User: The target is a LytTr DNA-binding domain-containing protein from Spirosomataceae, possibly just one domain of it. The site is made mostly of strands and loops.

Target sequence: MIQDRRVIHIGARTEVIAQDIILMQAEINYTLLTLTSGPQIVVAYHLGKLQERLLDHQTFIRPNRNTIINLNFVTNYDEECISINDRKIQISRRRKETISLNIENFNKTKAQYLKFEKNKVN

Starting minibinder, 89 residues: MVKLLSEEEEKELRKLFRKAIKKIEKILKEFGLDPDADLVISYDKKKKKFKLKFENEEPPFKKKHGKAKAKDKNVEIEIDEDGVSFKFL

The predicted pose of the binder on its target:
């Protein structure tokens, strides 16, 4: 897991650490957050506003209009969908090339991160 | 270990939040609160209550002296020092 200790303000004086966000799903003008621990919560920011606060196309990706995913939790993927355990998220047709590139870049960064941690222990 | 709700469980939760949000927005409007700004909602499954968190914790609630009540026959609202909670009856 690539560490991401950014503090994200989600409203009502409530903050979360970016690495604790698994996925975010649009619910009209609200967003449903799924976190690594605790209950799911709904915030009064739409998905696009939260995306702006993340300012990150390497760890968080938006495979379709309704979902942002943290790549740290992805268990499987192909050209059509991304999986977090049994949950499948469709990749919109227009985003397939961009999402594929984002996942490839994430994998390169993760590989470099793992090499750094290995050398650090030596 | 990451545990996600099943697809069925999430569908039911989103449905419940949709219903709750509509009621909450109506109630906030009656108390002159902006439902669009900086609202965070969570659901306590054991108590079957929604808890609401606002940017401003203090002023309107104290001026109203105790519980605010909704006149919808299927809903109970409680406003106190800890915040606002909301329950379907």

How does the binder sit?

Model: Its first helix lies across target E27, Y30 and L32, its first strand pairs with the backbone around target V42, and its N-terminal loop reaches target I22, F73 and I84. All structures and binding changes here are computed, not measured. Each mutant is compared with the baseline, the best design so far.

User: L39->F/S42->A: good idea or bad idea for binding?

Model: Good idea; predicted affinity rises. In the loop before the first strand, F39 keeps leucine's backbone hydrogen bond to target A44 and adds packing against target Y30 and A44. On the strand, A42 settles against target I41, which serine only grazes. Extra nonpolar contact probably helps, though neither edit is tested alone. This becomes the baseline.

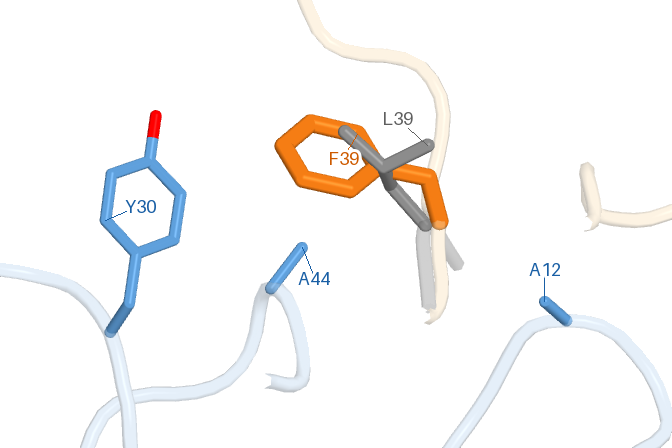
L39->F near target A12, Y30 and A44, with the old side chain gray, the new one orange and target residues blue. These views use one predicted model apiece and draw its polar contacts as dashes; the text counts only contacts that most of the models share.

User: What is the net effect of E10->D/I41->Y?

Model: A large predicted loss, with no reliable pose. In the baseline, helix residue E10 hydrogen-bonds to target Q25 and forms a salt bridge with target R87, while binder I41 pairs with the backbone of target V42. Aspartate shortens the reach and tyrosine may crowd the strand, but their effects can't be separated.

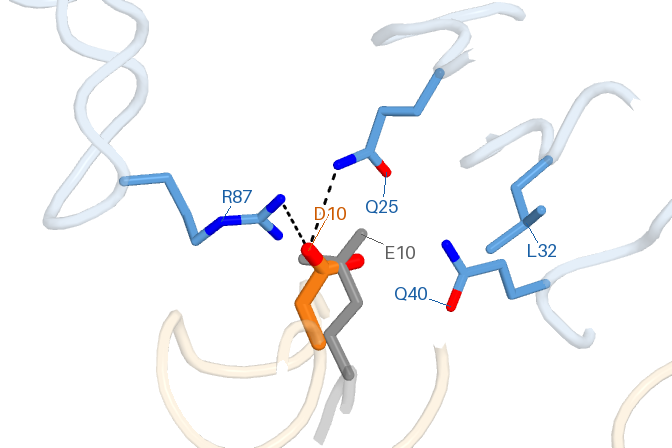
E10->D near target Q25, L32, Q40 and R87.

User: Characterise the binding outcome of R14->N/I21->T.

Model: Severely impaired in the prediction, with no trustworthy placement. On the helix, R14 normally forms a salt bridge with target E27, hydrogen-bonds to the backbone of target A26 and lies against target L32. Binder I21 rests on target Y30. Asparagine lacks arginine's charge and length, and threonine offers less nonpolar surface, so both may contribute.

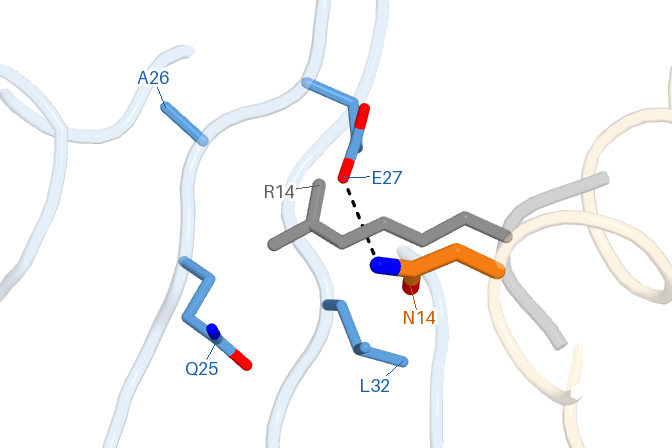
R14->N near target Q25, A26, E27 and L32.

User: Assess whether D38->E/E55->W damages binding.

Model: It does; predicted binding suffers. Loop residue 38 keeps its hydrogen bond and packing with target Y45. On the second strand, E55 hydrogen-bonds to the backbone of target A12, whereas tryptophan only brushes target A12 and R13. That lost bond is the likelier cause.

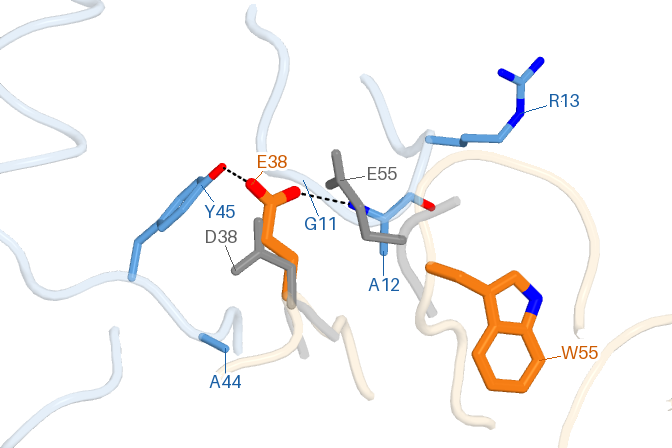
D38->E/E55->W near target A12, R13 and Y45.

User: True or false: L4->Y/E25->N/F54->Y would favor binding.

Model: False; it is predicted to disfavor binding strongly, and the pose becomes uncertain. In the baseline, loop residue L4 nestles against target I22 and I84, helix residue E25 hydrogen-bonds to target Y30, and strand residue F54 hardly reaches target A12. Tyrosine may be too bulky at position 4, though that is only one candidate.

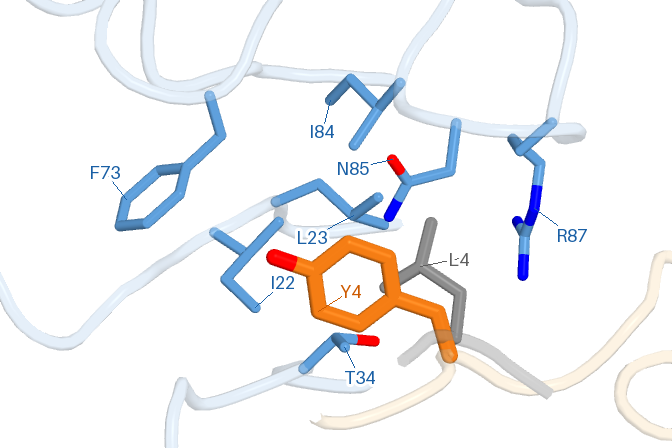
L4->Y near target I22, F73 and I84.

User: Is Y43->M/F54->Y a good idea?

Model: No; modelled binding drops. On the first strand, M43 gains a backbone hydrogen bond with target Q40 and touches target V42, while position 54 stays marginal. However, binder F17 shifts from target L32 and I41 toward target E27 and Y30, which may outweigh those gains.

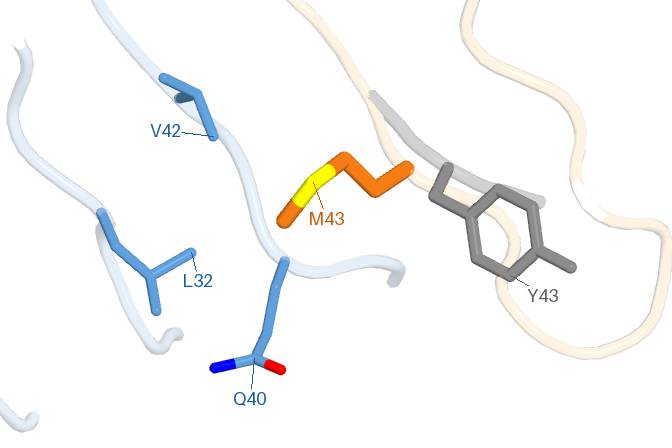
Y43->M near target L32, Q40 and V42.

User: What is the net effect of E10->D/R14->L/R18->Y?

Model: A large computed loss, without a dependable pose. Baseline R14 and R18, a helical turn apart, both form salt bridges with target E27, which neither leucine nor tyrosine can do. Removing those charges plausibly matters more than shortening the acid that faces target R87.

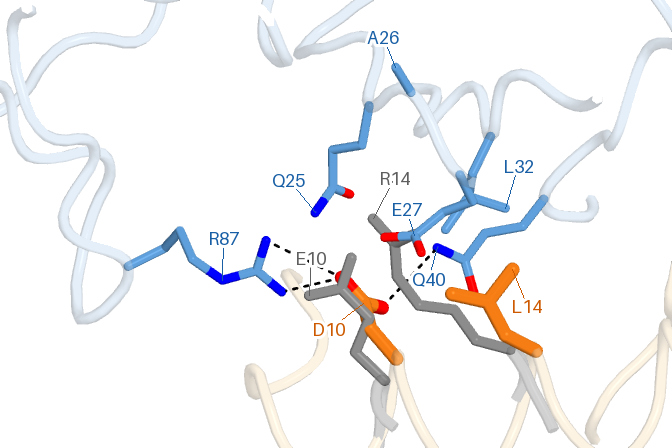
E10->D/R14->L near target Q25, E27, L32 and R87.

User: How would you characterise E10->D/V40->F/A42->H?

Model: Impaired binding is predicted. D10 still reaches target Q25 and R87, so aspartate can preserve those contacts. On the strand, F40 trades target V43 for T14, and H42 adds target P39. Binder F17 leaves target L32 and I41, and binder F39 loses its packing on target A44, suggesting that the bulkier strand displaces its neighbors.

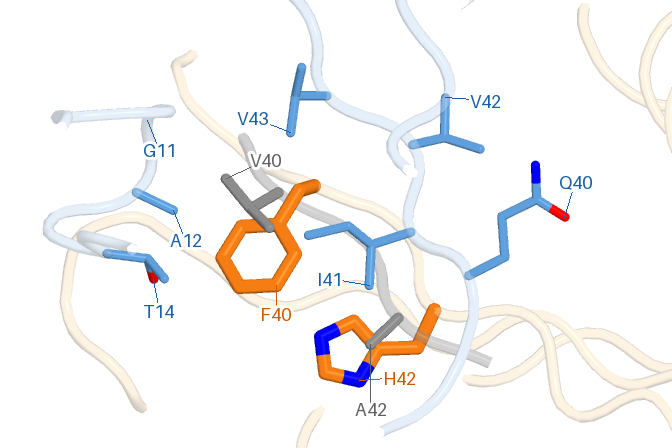
V40->F/A42->H near target A12, T14, I41 and V43.

User: Assess whether L13->E/F17->N/E25->V damages binding.

Model: It does, heavily, in the prediction, and no convincing pose emerges. In the baseline helix, F17 covers target L32, I41 and V42, L13 leans on target Q40, and E25 bonds to target Y30. Polar replacements at 13 and 17 probably suit that largely greasy patch poorly, and valine cannot make the hydrogen bond.

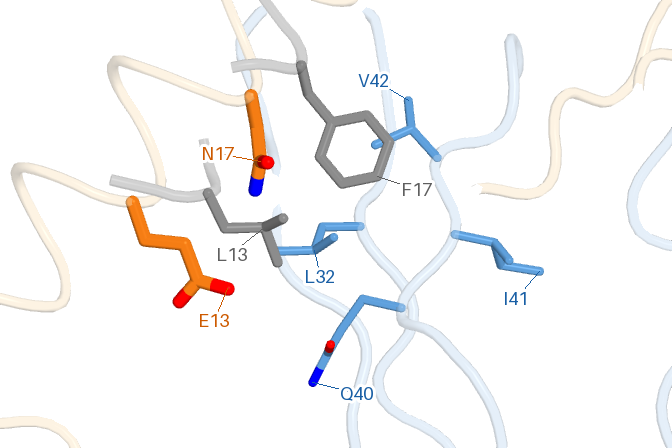
F17->N/L13->E laid onto the earlier design's pose, near target L32, Q40, I41 and V42.

User: True or false: E10->M/E55->D would favor binding.

Model: False; it is expected to disfavor binding. M10 touches target L32 but gives up the polar links to target Q25 and R87. The shorter D55 still touches target A12 without bonding to its backbone, and binder R14 loses its bond to target A26. The new packing apparently doesn't repay these losses.

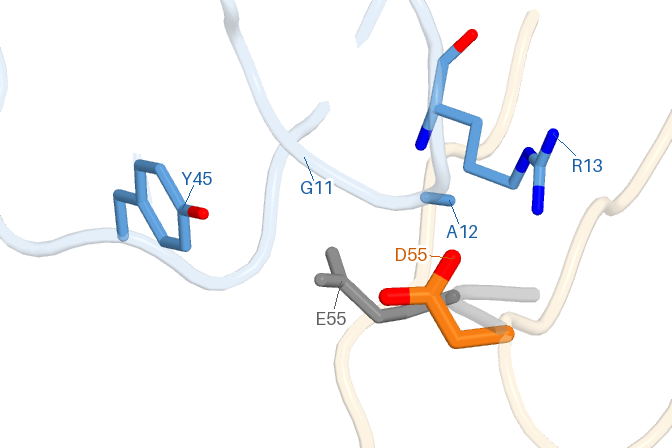
E55->D near target G11, A12, R13 and Y45.

User: F54->M/N56->V/S85->V: good idea or bad?

Model: Neither, really; predicted binding holds about steady. Position 54 still only skims target A12, loop position 56 loses a faint touch on target R13, and loop position 85 stays clear of the target. Binder E55 gains a salt bridge to target R13, without evident benefit. The baseline stays.

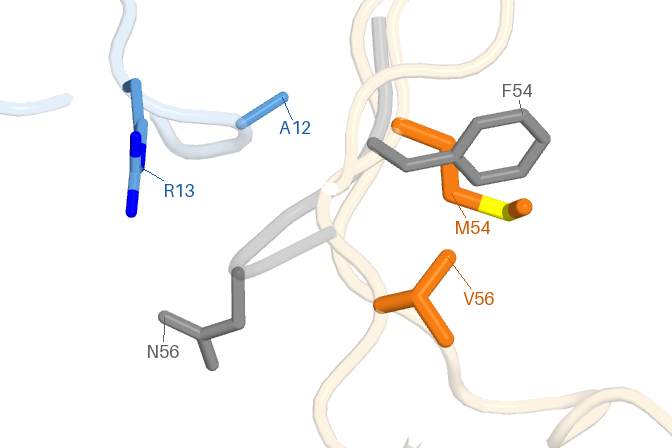
F54->M/N56->V near target A12 and R13.

User: What is the net effect of E25->K/I41->L?

Model: A net gain in predicted binding. K25 hydrogen-bonds to target Y30 as glutamate does, and L41 keeps the backbone pairing with target V42. Binder V40 picks up target I10, but it also does so in the preceding mutant, so the contacts don't really explain the gain. Both edits join the baseline.

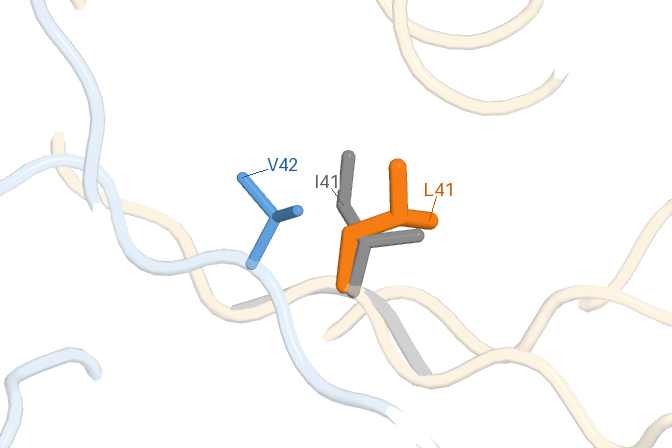
I41->L beside target V42.

User: Characterise the outcome of R14->Y/I21->F/Y43->Q.

Model: Greatly impaired predicted binding, with the pose in doubt. Tyrosine cannot reproduce R14's salt bridge to target E27, and phenylalanine at 21 may crowd target Y30. Baseline Y43 now bonds to target Q40 through its backbone, which glutamine could also do, so the helix edits seem likelier causes.

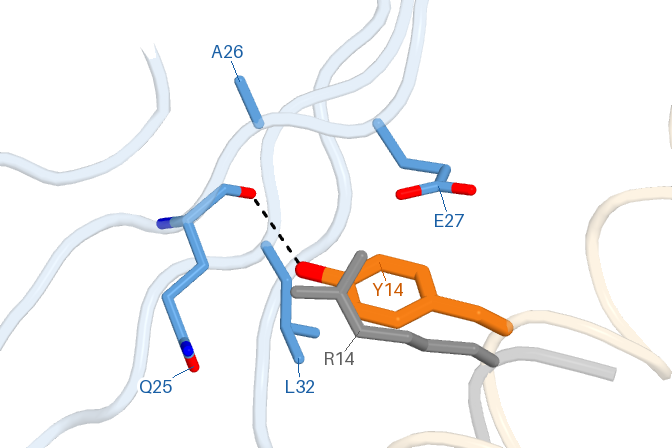
R14->Y near target Q25, A26, E27 and L32.

User: Does I21->A/E55->I damage binding?

Model: It does; predicted binding suffers badly, and no pose is credible. Alanine removes most of the side chain resting on target Y30, while isoleucine cannot supply E55's hydrogen bond to target A12. Either loss could loosen the fit.

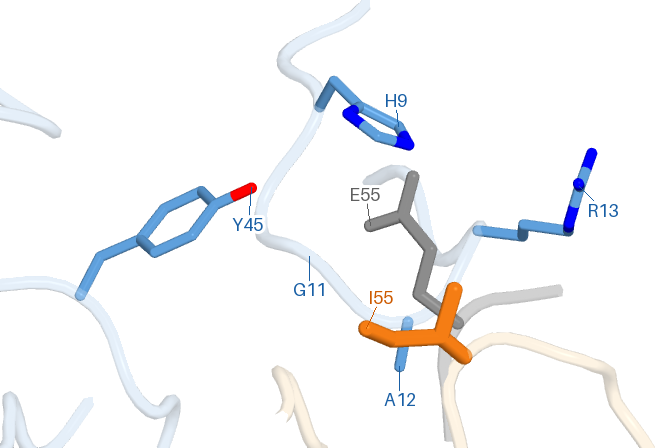
E55->I near target G11, A12, R13 and Y45.

User: True or false: A20->Q/I21->L/V84->N would favor binding.

Model: True, as modelled. L21 keeps target Y30 and also reaches target V42, while helix position 20 and loop position 84 make no lasting target contact. Binder E55 gains a salt bridge with target R13, though binder K25 loses its bond to target Y30. Leucine's shape is a plausible but unisolated cause. All three edits carry forward.

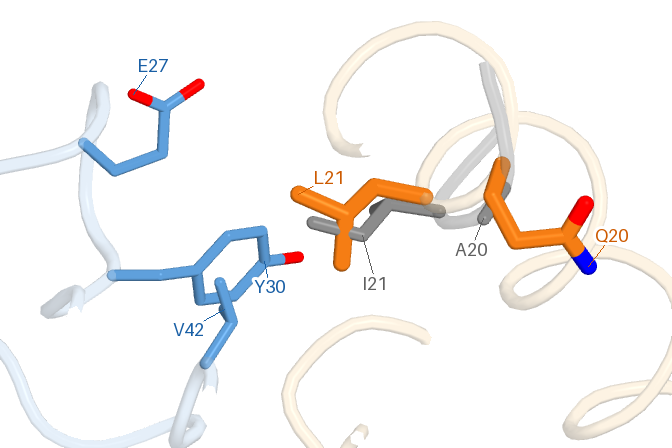
I21->L/A20->Q near target E27, Y30 and V42.

User: Good idea or bad: A37->G/F39->H?

Model: Bad idea; predicted binding drops sharply. H39 keeps phenylalanine's contacts and even hydrogen-bonds to target Y30, while position 37 still just grazes target A44. Elsewhere, binder L21 loses target V42 and binder R14 loses its bond to target A26. A more polar ring or a floppier loop may be responsible, but the contacts hardly explain so large a drop.

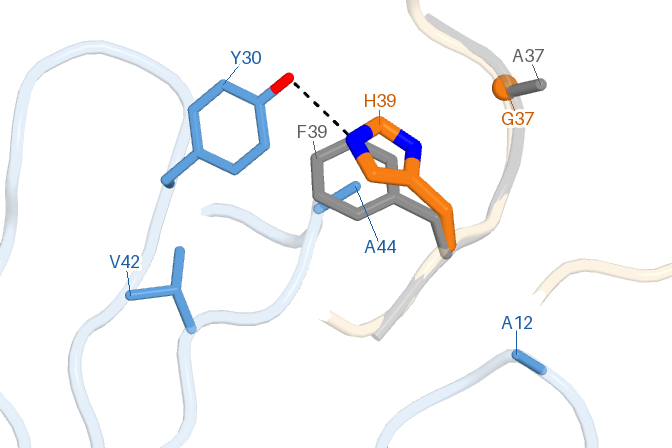
F39->H/A37->G near target Y30, V42 and A44.

User: What is the net effect of A42->S/F61->V/N74->F?

Model: A computed net gain. Restoring serine at 42 loosens contact with target P39, and neither loop residue V61 nor third-strand residue F74 holds onto the target. Binder I24 now meets target Y30 and binder V40 meets target T14, while binder E10 loses its bond to target Q25. The benefit may be indirect. This becomes the baseline.

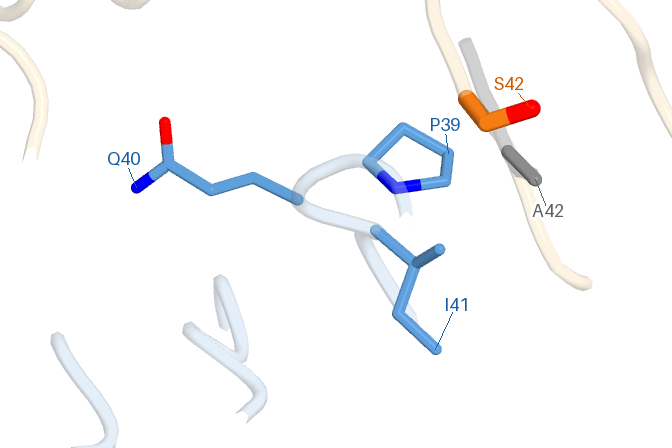
A42->S near target P39, Q40 and I41.

User: Characterise the outcome of K87->P/L89->Q.

Model: Impaired binding, by prediction. Neither C-terminal position engages the target before or after, yet binder I24 loses target Y30, and binder V40 and K53 lose target T14. Proline lacks a backbone NH and may disturb the fourth strand, shifting the interface from a distance.

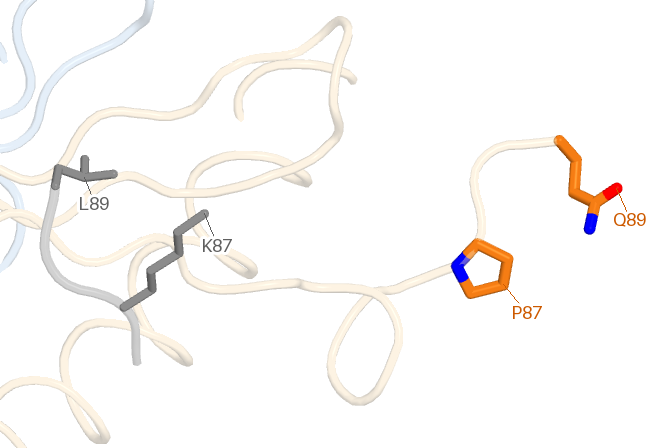
K87->P/L89->Q, with the old binder laid onto the new pose and no target residue close enough to draw.

User: Assess whether F31->H/E55->K/P59->D damages binding.

Model: It does; modelled binding weakens. Lysine at 55 loses the salt bridge to target R13, and its like charge may be repelled. Helix position 31 and loop position 59 remain off the interface, but could contribute as binder I24 slips from target Y30 and binder K53 from target T14.

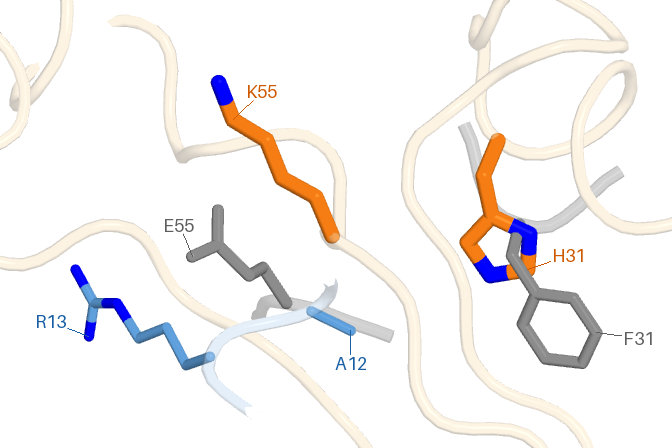
E55->K/F31->H near target A12 and R13.

User: Which design is best overall?

Model: The baseline reached with A42->S/F61->V/N74->F. It has a confident modelled interface and far better predicted binding than the start. Overall it carries A20->Q/I21->L/E25->K/L39->F/I41->L/F61->V/N74->F/V84->N.

Final sequence: MVKLLSEEEEKELRKLFRKQLKKIKKILKEFGLDPDADFVLSYDKKKKKFKLKFENEEPPVKKKHGKAKAKDKFVEIEIDEDGNSFKFL

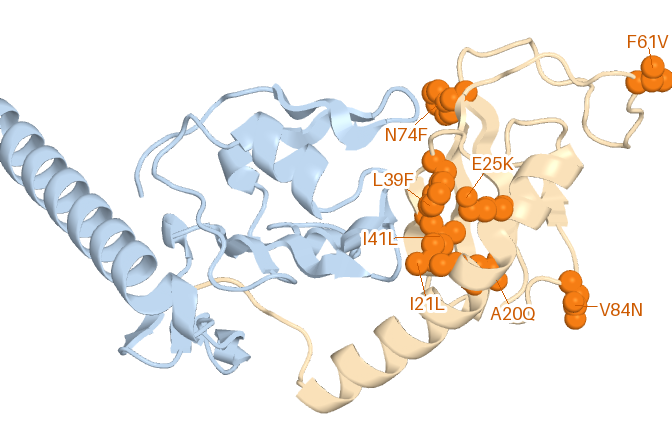
The whole final complex, target pale blue and binder pale orange, with side chains that differ from the start as orange spheres.

User: What does this target want from a binder?

Model: The predictions favor nonpolar cover over target Y30, L32 and V42, supplied by binder F17, L21, I24 and F39. Around it they favor complementary charges: arginines at binder 14 and 18 for target E27, an acid at 10 for target R87, and glutamate at 55 for target R13. Binder 39 and 41 pair with the backbone of target A44 and V42, while aliphatic binder V2 and L4 cover the patch around target I22.

They disfavor removing those charges, polar residues at binder 17 or 39, small or aromatic ones at 21, bulky rings at 40 to 42, and proline in the last strand. Since every mutant combines edits, these position-by-position preferences remain inferences.